# Mutating a minibinder against an Oscillibacter TetR-type protein

The target is an HTH tetR-type domain-containing protein from Oscillibacter.

Target sequence: MQRALKGTRTKRKLADALKDLLETRPLERVRVHHLTDLCEIHRQTFYYHFADVYQLFDWSVQEDGAELAARLAASPGWREALETLLQAIPPRRGWFLAVLNQASPESRQAFFDGLLAPIAEKAGISGPGGVSAILLSLLEKWIRDGCGPVPEGMAVLLEQMTDRPGREESGVPG

Starting binder sequence: MPELSSEEELAELLEEFAESLRYAGVSPNDPTLQRRHLRQAAAVAENPEGAEEFRRIFFEFVREQQ

Modelled complex:
């Protein structure tokens, strides 16, 4: 137990340092020594856990993505889940940009589907593929534009879909 | 840490590749590792010639690991 907790803490320190660095530089410019200096560990300790910075990044996407998704799923309703998501992104905008830019299309889609599906489900939207795509497009633009004013279109879209029996708004079945 | 020149950053990338081989035990011929390093180098290089020079140096190093 103590060894597992120490290994988990080291991986989390490295992931947090990565997220801090990604606020000022792209993933391609993050070096192992940047991470180990910030975490005050030896380079060999990094390589015990990860082969390269990209493997650390992949781990953070899986671990912290799942943690955020669980928080959204635990929310009492879709409005609270959406607010939680929109508050989580600006402090880690660089990391979310790295997911948008650096993850494979499949991994990026799985990550954002995992976040948006609980929100759509709480809104009572069955088969939310089309709604999730629209929400992702709005979210992506907000992130790329610097996380300025919260996009009202997300809440409006979910309100409209909740009030309707079908999902035929665009002429595309949901 | 002070801003490094493109040439200095490329040297750090090669060193990281060597460290991955030594400490993480990855293969120098791992195509994913190679593509990631070459993509990083292209992002760091100031021009296509620098990226191409790094590519030559990188694969010379890979050959030396055989």
């Amino acid at each position: 137990m103590q060894r597992a907790l120490k290994g988990t803490r080291t991986k989390r320190k490295l992931a947090d340092a990565l997220k801090d660095l990604l606020e000022t530089r792209p993933l391609e410019r993050v070096r192992v020594h940047h991470l180990t200096d910030l975490c005050e560990i030896h380079r060999q300790t990094f390589y015990y856990h990860f082969a390269d910075v990209y493997q650390l990044f992949d781990w953070s996407v899986q671990e912290d993505g799942a943690e955020l998704a669980a928080r959204l799923a635990a929310s009492p309703g879709w409005r609270e889940a959406l607010e939680t998501l929109l508050q989580a992104i600006p402090p880690r905008r660089g990391w979310f940009l790295a997911v948008l830019n650096q993850a494979s299309p499949e991994s990026r889609q799985a990550f954002f589907d995992g976040l948006l599906a609980p929100i759509a489900e709480k809104a009572g939207i069955s088969g939310p593929g089309g709604v999730s795509a629209i929400l992702l497009s709005l979210l992506e633009k907000w992130i790329r534009d610097g996380c300025g004013p919260v996009p009202e279109g997300m809440a409006v879209l979910l309100e409209q879909m909740t009030d309707r029996p079908g999902r035929e708004e665009s002429g595309v079945p949901g | 840490m002070p801003e490094l020149s493109s040439e200095e950053e490329l040297a750090e990338l090669l060193e990281e590749f060597a460290e991955s081989l030594r400490y993480a035990g990855v293969s120098p011929n791992d195509p994913t590792l190679q593509r990631r390093h070459l993509r990083q180098a292209a992002a760091v290089a100031e021009n296509p010639e620098g990226a191409e020079e790094f590519r030559r140096i990188f694969f010379e190093f890979v050959r030396e690991q055989q």

Every structure described here, like every gain, loss or lack of change in binding, is computed rather than measured.

## Mutant 1

What's the likely effect of E16D+E19R+S20G on the starting binder, the first reference?

Prediction: Likely a large loss in binding. In the reference's first helix, E16 lies against target R31 and V32, E19 pairs with target R43 and hydrogen-bonds to target Y47, and S20 bonds to the backbone of target A51. The mutant has no reliable pose. Repulsion between the new arginine and target R43 is plausible, but no single mutation can be blamed.

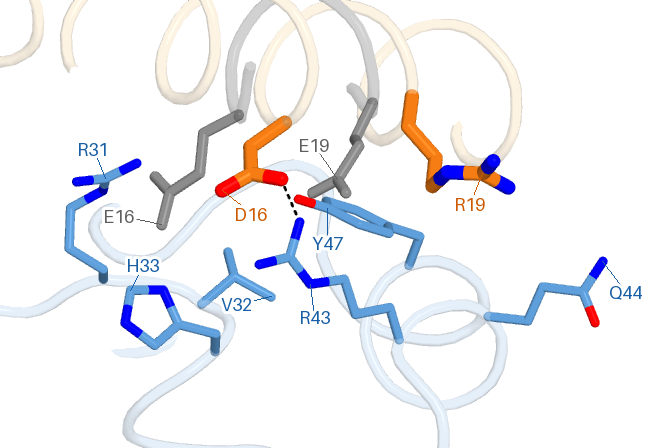
E16D and E19R near target R31, V32, R43 and Y47, with old side chains in gray, new ones in orange and target residues in blue. Here and below, any dashes link polar atoms that lie close in one sampled model; the text follows the consensus of the predictions, so the two can differ.

## Mutant 2

Which direction does affinity for the target move with Y23A?

Prediction: Sharply downward, as modelled. The Y23 ring, on helix 1, rests against target Q44 and Y47. With alanine there, the binder cannot be placed with confidence, suggesting that a methyl group cannot replace the ring's broad packing surface.

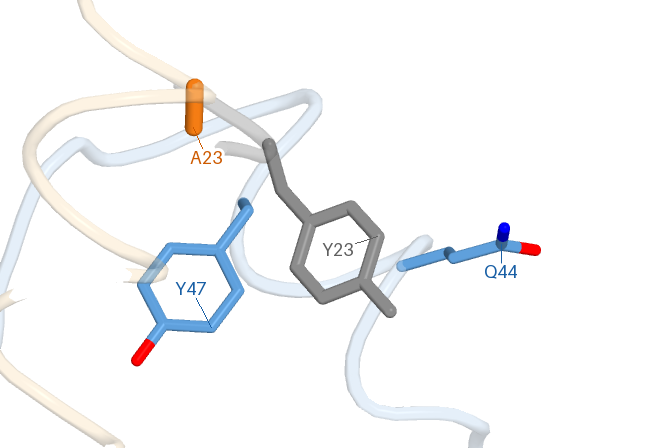
Y23A beside target Q44 and Y47.

## Mutant 3

How is binding affected by Y23L+R39I+Q40R?

Prediction: It is expected to suffer badly. Besides removing the Y23 ring, this alters helix 2, where Q40 sits against target E28 and Y54 and R39 only grazes target Y54 and Q102. No dependable complex emerges. Losing the ring may be enough, though the mutations are not separated here.

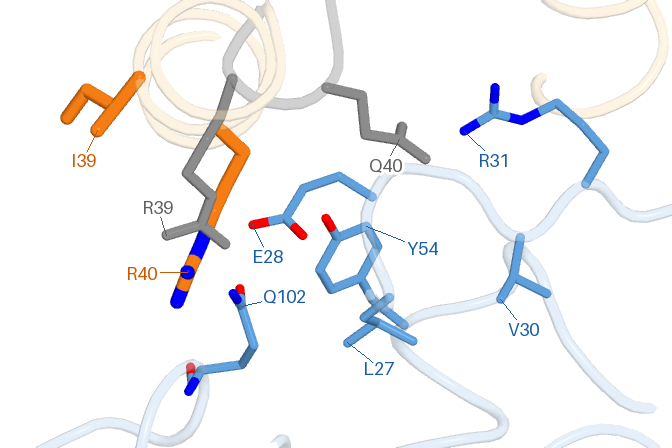
Q40R and R39I overlaid on the reference pose, near target E28, Y54 and Q102.

## Mutant 4

Would you expect A43V to destabilise the binder–target complex?

Prediction: No, the complex is likely stabilised. At this helix 2 position, alanine and valine both touch target E28 and hydrogen-bond through their backbone to target R29. The partners are unchanged, so the gain may come from valine filling the space more fully. This mutant becomes the reference.

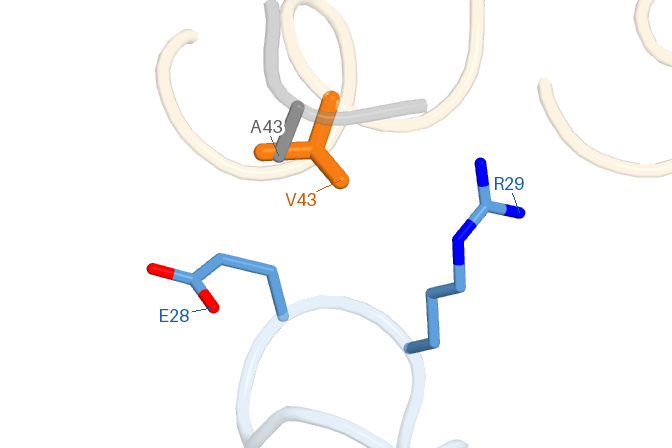
A43V beside target E28 and R29.

## Mutant 5

What's the likely effect of E9D+R36E+R39Y?

Prediction: Likely a severe loss in binding. All three reference residues form salt bridges: E9 with target R29 and R31, R36 with target D52 and D58, and R39, in this reference, with target E28. The mutant finds no convincing fit. A glutamate facing the target's aspartates may be repelled, although the other mutations could contribute.

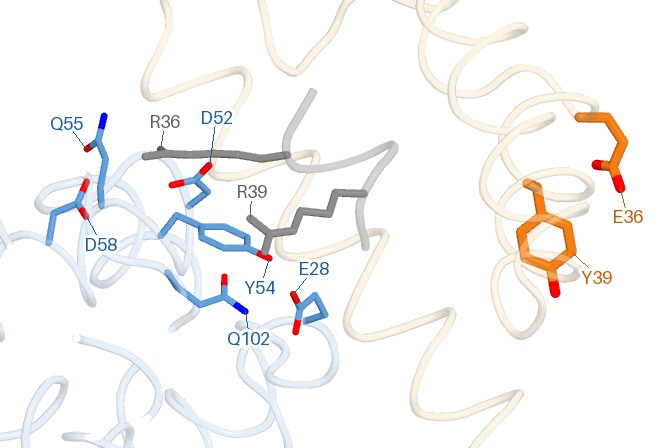
R36E and R39Y overlaid on the reference pose, near target E28, D52, D58 and Q102.

## Mutant 6

Which direction does affinity move with A24H?

Prediction: The computed affinity falls steeply. A24, on helix 1, tucks against target Y47 and A51, and histidine leaves the binder's placement uncertain. Its ring is probably too bulky for so close an approach.

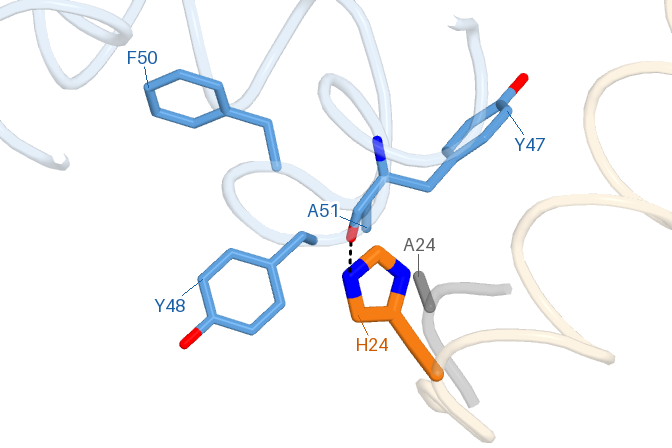
A24H among target Y47, Y48, F50 and A51.

## Mutant 7

How is binding affected by E16Q?

Prediction: Very negatively, as modelled. Glutamine keeps E16's packing and backbone hydrogen bond with target V32, but the contact with target R31 disappears and the binder shifts. Since the side chains are nearly the same size, the negative charge probably matters in this arginine-rich part of the target.

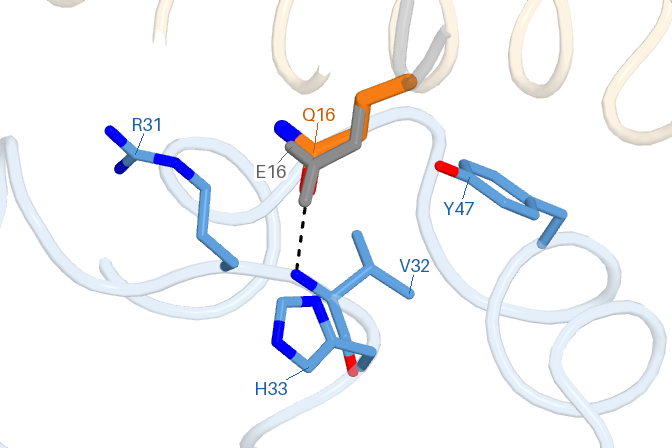
E16Q near target R31, V32, H33 and Y47.

## Mutant 8

Would you expect E16Y to destabilise the complex?

Prediction: Yes, the complex is likely much less stable. The carboxylate that approaches the backbone of target V32 gives way to a large neutral ring, and no credible pose results. Both crowding and lost charge could be responsible.

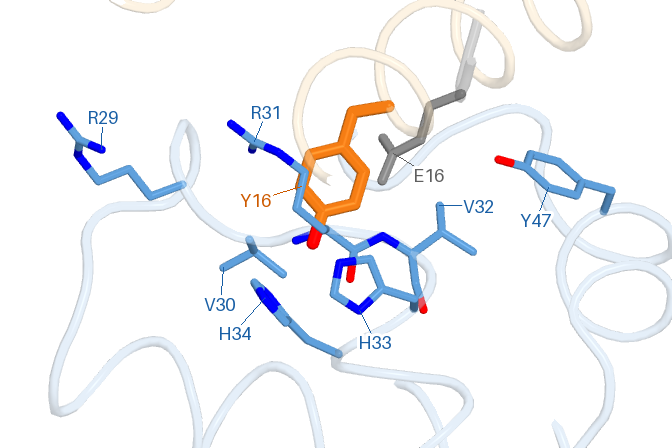
E16Y overlaid on the reference pose, near target R31, V32, H33 and Y47.

## Mutant 9

What's the likely effect of R36K?

Prediction: Likely a large loss in binding. R36, on helix 2, bridges to target D52 and D58 while leaning on target Y54. Lysine keeps the charge yet yields no reliable complex. Positive charge alone is apparently insufficient, and the contacts do not explain the size of the loss.

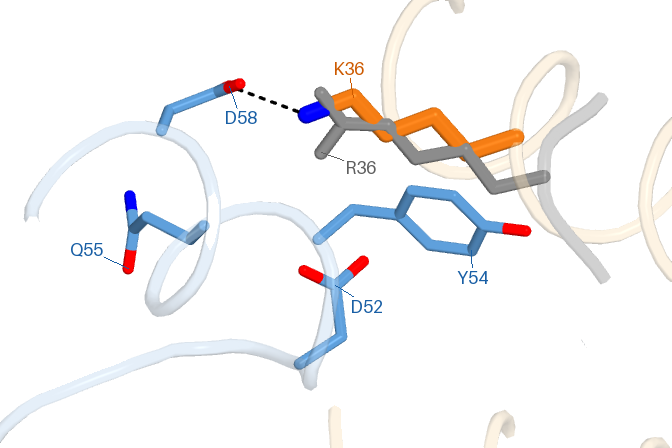
R36K near target D52, Y54 and D58.

## Mutant 10

Which direction does affinity move with R36N?

Prediction: The expected direction is upward. Asparagine gives up arginine's salt bridges, hydrogen-bonds to target D52 and stays against target Y54. A compact amide may make these contacts at less cost in flexibility than a long arginine or lysine. R36N joins A43V in the reference.

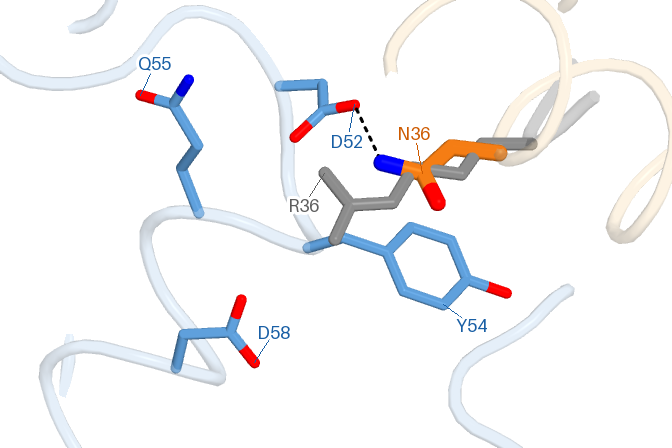
R36N near target D52, Y54 and D58.

## Mutant 11

How is binding affected by L13V+E16D+E19D?

Prediction: Positively, as computed. All three helix 1 side chains shorten. V13 still touches target R31, and D19 keeps the salt bridge to target R43 and the packing with target Y47, though not the hydrogen bond to it. D16 leaves target R31, retains the contacts with target V32, and adds a salt bridge to target R43 and a hydrogen bond from its own backbone to target Y47. Binder E12 also gains packing with target R31 and H33.

Shorter side chains may seat the helix more snugly, but the credit belongs to the set, and all three enter the reference. E16D also appears in mutant 1, so its context seems to matter.

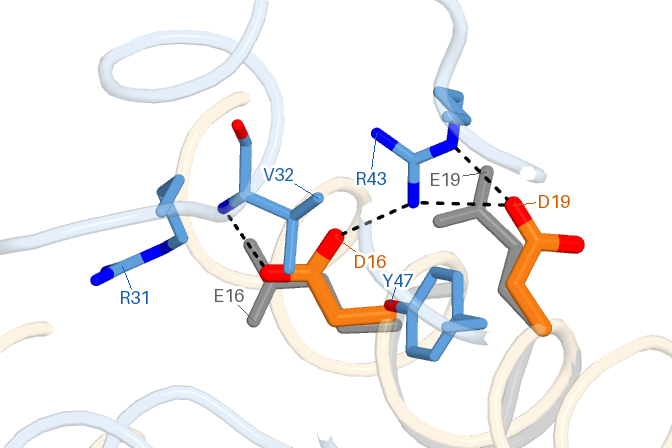
E16D and E19D near target R31, V32, R43 and Y47.

## Mutant 12

Would you expect A24S to destabilise the complex?

Prediction: No, stability likely stays about the same. Serine remains against target A51 and trades packing with target Y47 for a hydrogen bond to its backbone. Binder E15 and S20 pick up contacts with target R43 and Y47, respectively. The cost of taking a hydroxyl out of water may offset these additions. The reference keeps A24.

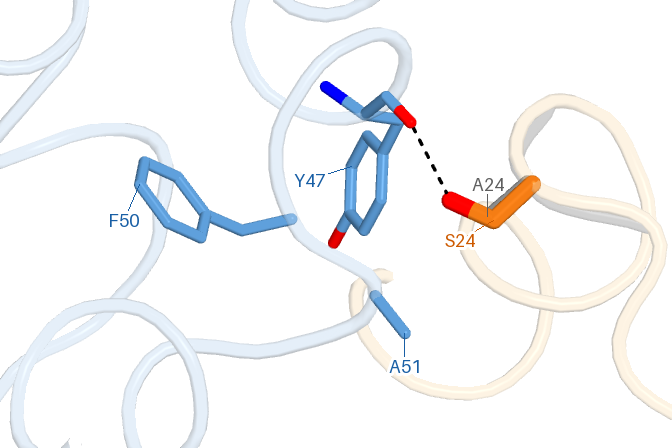
A24S beside target Y47, F50 and A51.

## Mutant 13

What's the likely effect of D16A?

Prediction: Likely a major loss in binding. Alanine forfeits the bonds to target V32, R43 and Y47, and merely brushes the last. Other contacts go too: binder E12 no longer packs against target H33, V13 leaves target R31, and Q40 loses its hydrogen bond to the backbone of target V30. New packing of binder D19 and Y23 against target R43 does not compensate, suggesting that D16 anchors the wider interface.

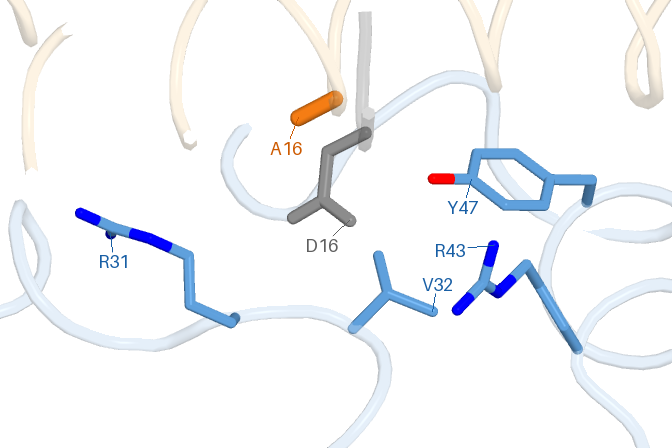
D16A near target R31, V32, R43 and Y47.

## Mutant 14

Which direction does affinity move with N36P?

Prediction: The modelled affinity drops a long way. N36 bonds to target D52 and touches target Y54, whereas the proline mutant has no well-defined placement. Proline lacks a hydrogen-bond donor and may also distort helix 2.

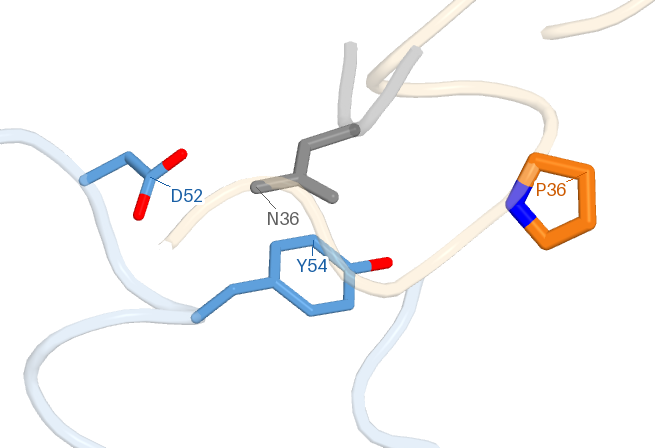
N36P overlaid on the reference pose, beside target D52 and Y54.

## Mutant 15

How is binding affected by Y23I+A24L+V44N?

Prediction: It is expected to weaken greatly. In the reference, Y23 and A24 both meet target Y47, while V44 only skims target R29 and R31. The mutant gives no trustworthy pose. Removing the ring and enlarging its neighbour echo mutants 2 and 6, making those changes the likelier causes.

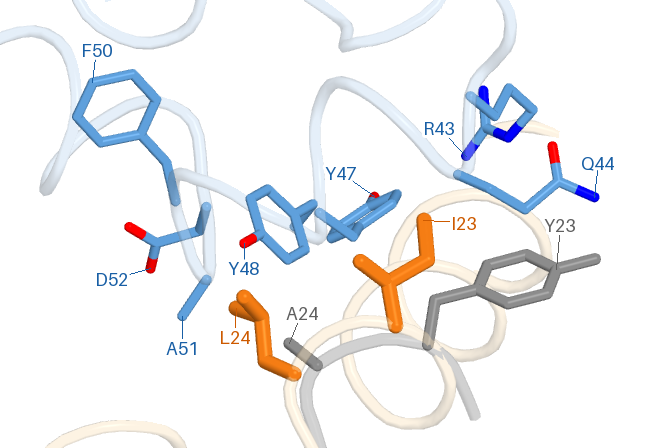
Y23I and A24L overlaid on the reference pose, near target Q44, Y47 and A51.

## Mutant 16

Would you expect D16E+N36R+Q40L to destabilise the complex?

Prediction: Yes, it is likely strongly destabilised. D16E and N36R restore starting residues in place of those now bonding to target R43 and D52, while leucine cannot reproduce Q40's side-chain hydrogen bond to the backbone of target V30. The bound arrangement becomes uncertain. Earlier references tolerate E16 and R36, which casts suspicion on Q40L without isolating it.

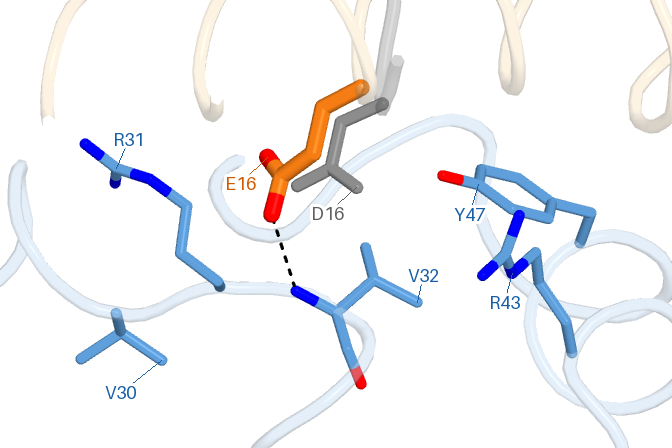
D16E near target V30, R31, V32, R43 and Y47.

## Mutant 17

What's the likely effect of E12L+D16E+Y23R?

Prediction: Likely a heavy loss in binding. Leucine removes the E12 carboxylate that hydrogen-bonds to target H33, glutamate lengthens the acid facing target V32 and R43, and arginine replaces the ring lying on target Q44 and Y47. No reliable pose remains, and any of the three could contribute.

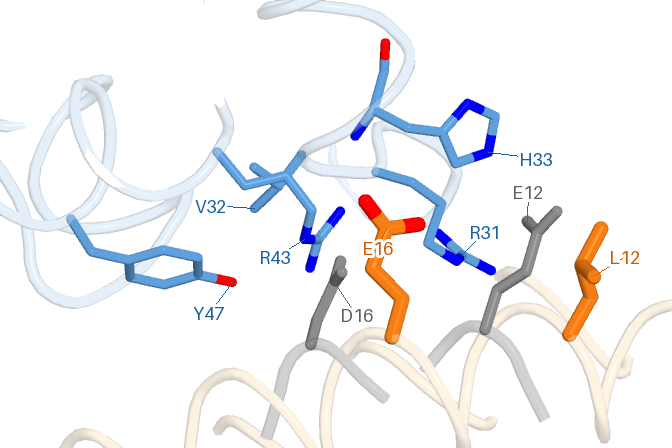
D16E and E12L overlaid on the reference pose, near target R31, V32, H33 and R43.

## The best design and what the target wants

Mutant 11 is the best overall, carrying L13V+E16D+E19D+R36N+A43V, and is predicted to bind far better than the starting design.

Final sequence: MPELSSEEELAEVLEDFADSLRYAGVSPNDPTLQRNHLRQAAVVAENPEGAEEFRRIFFEFVREQQ

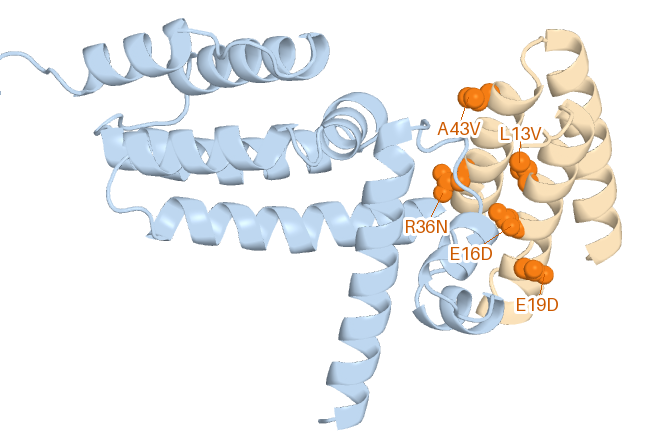
The final complex, with the target in pale blue, the binder in pale orange and side chains that differ from the start as orange spheres.

On binder helix 1, the predictions favor acidic residues facing the target's arginines. Position 16 has the strongest support: every neutral replacement tried fares much worse, and aspartate, alongside V13 and D19, reaches both target R43 and the backbone of target V32. They also favor tyrosine at binder position 23 against target Q44 and Y47, and a small alanine or serine at 24.

On binder helix 2, they favor asparagine at 36 beside target D52 and Y54, and valine at 43 against target E28 and R29. Glutamine at 40 looks worth keeping for its bond to the backbone of target V30, though it is never changed alone.

The changes to avoid in the binder, by these predictions, are neutralising position 16, removing the ring at 23, adding bulk at 24, and placing lysine or proline at 36.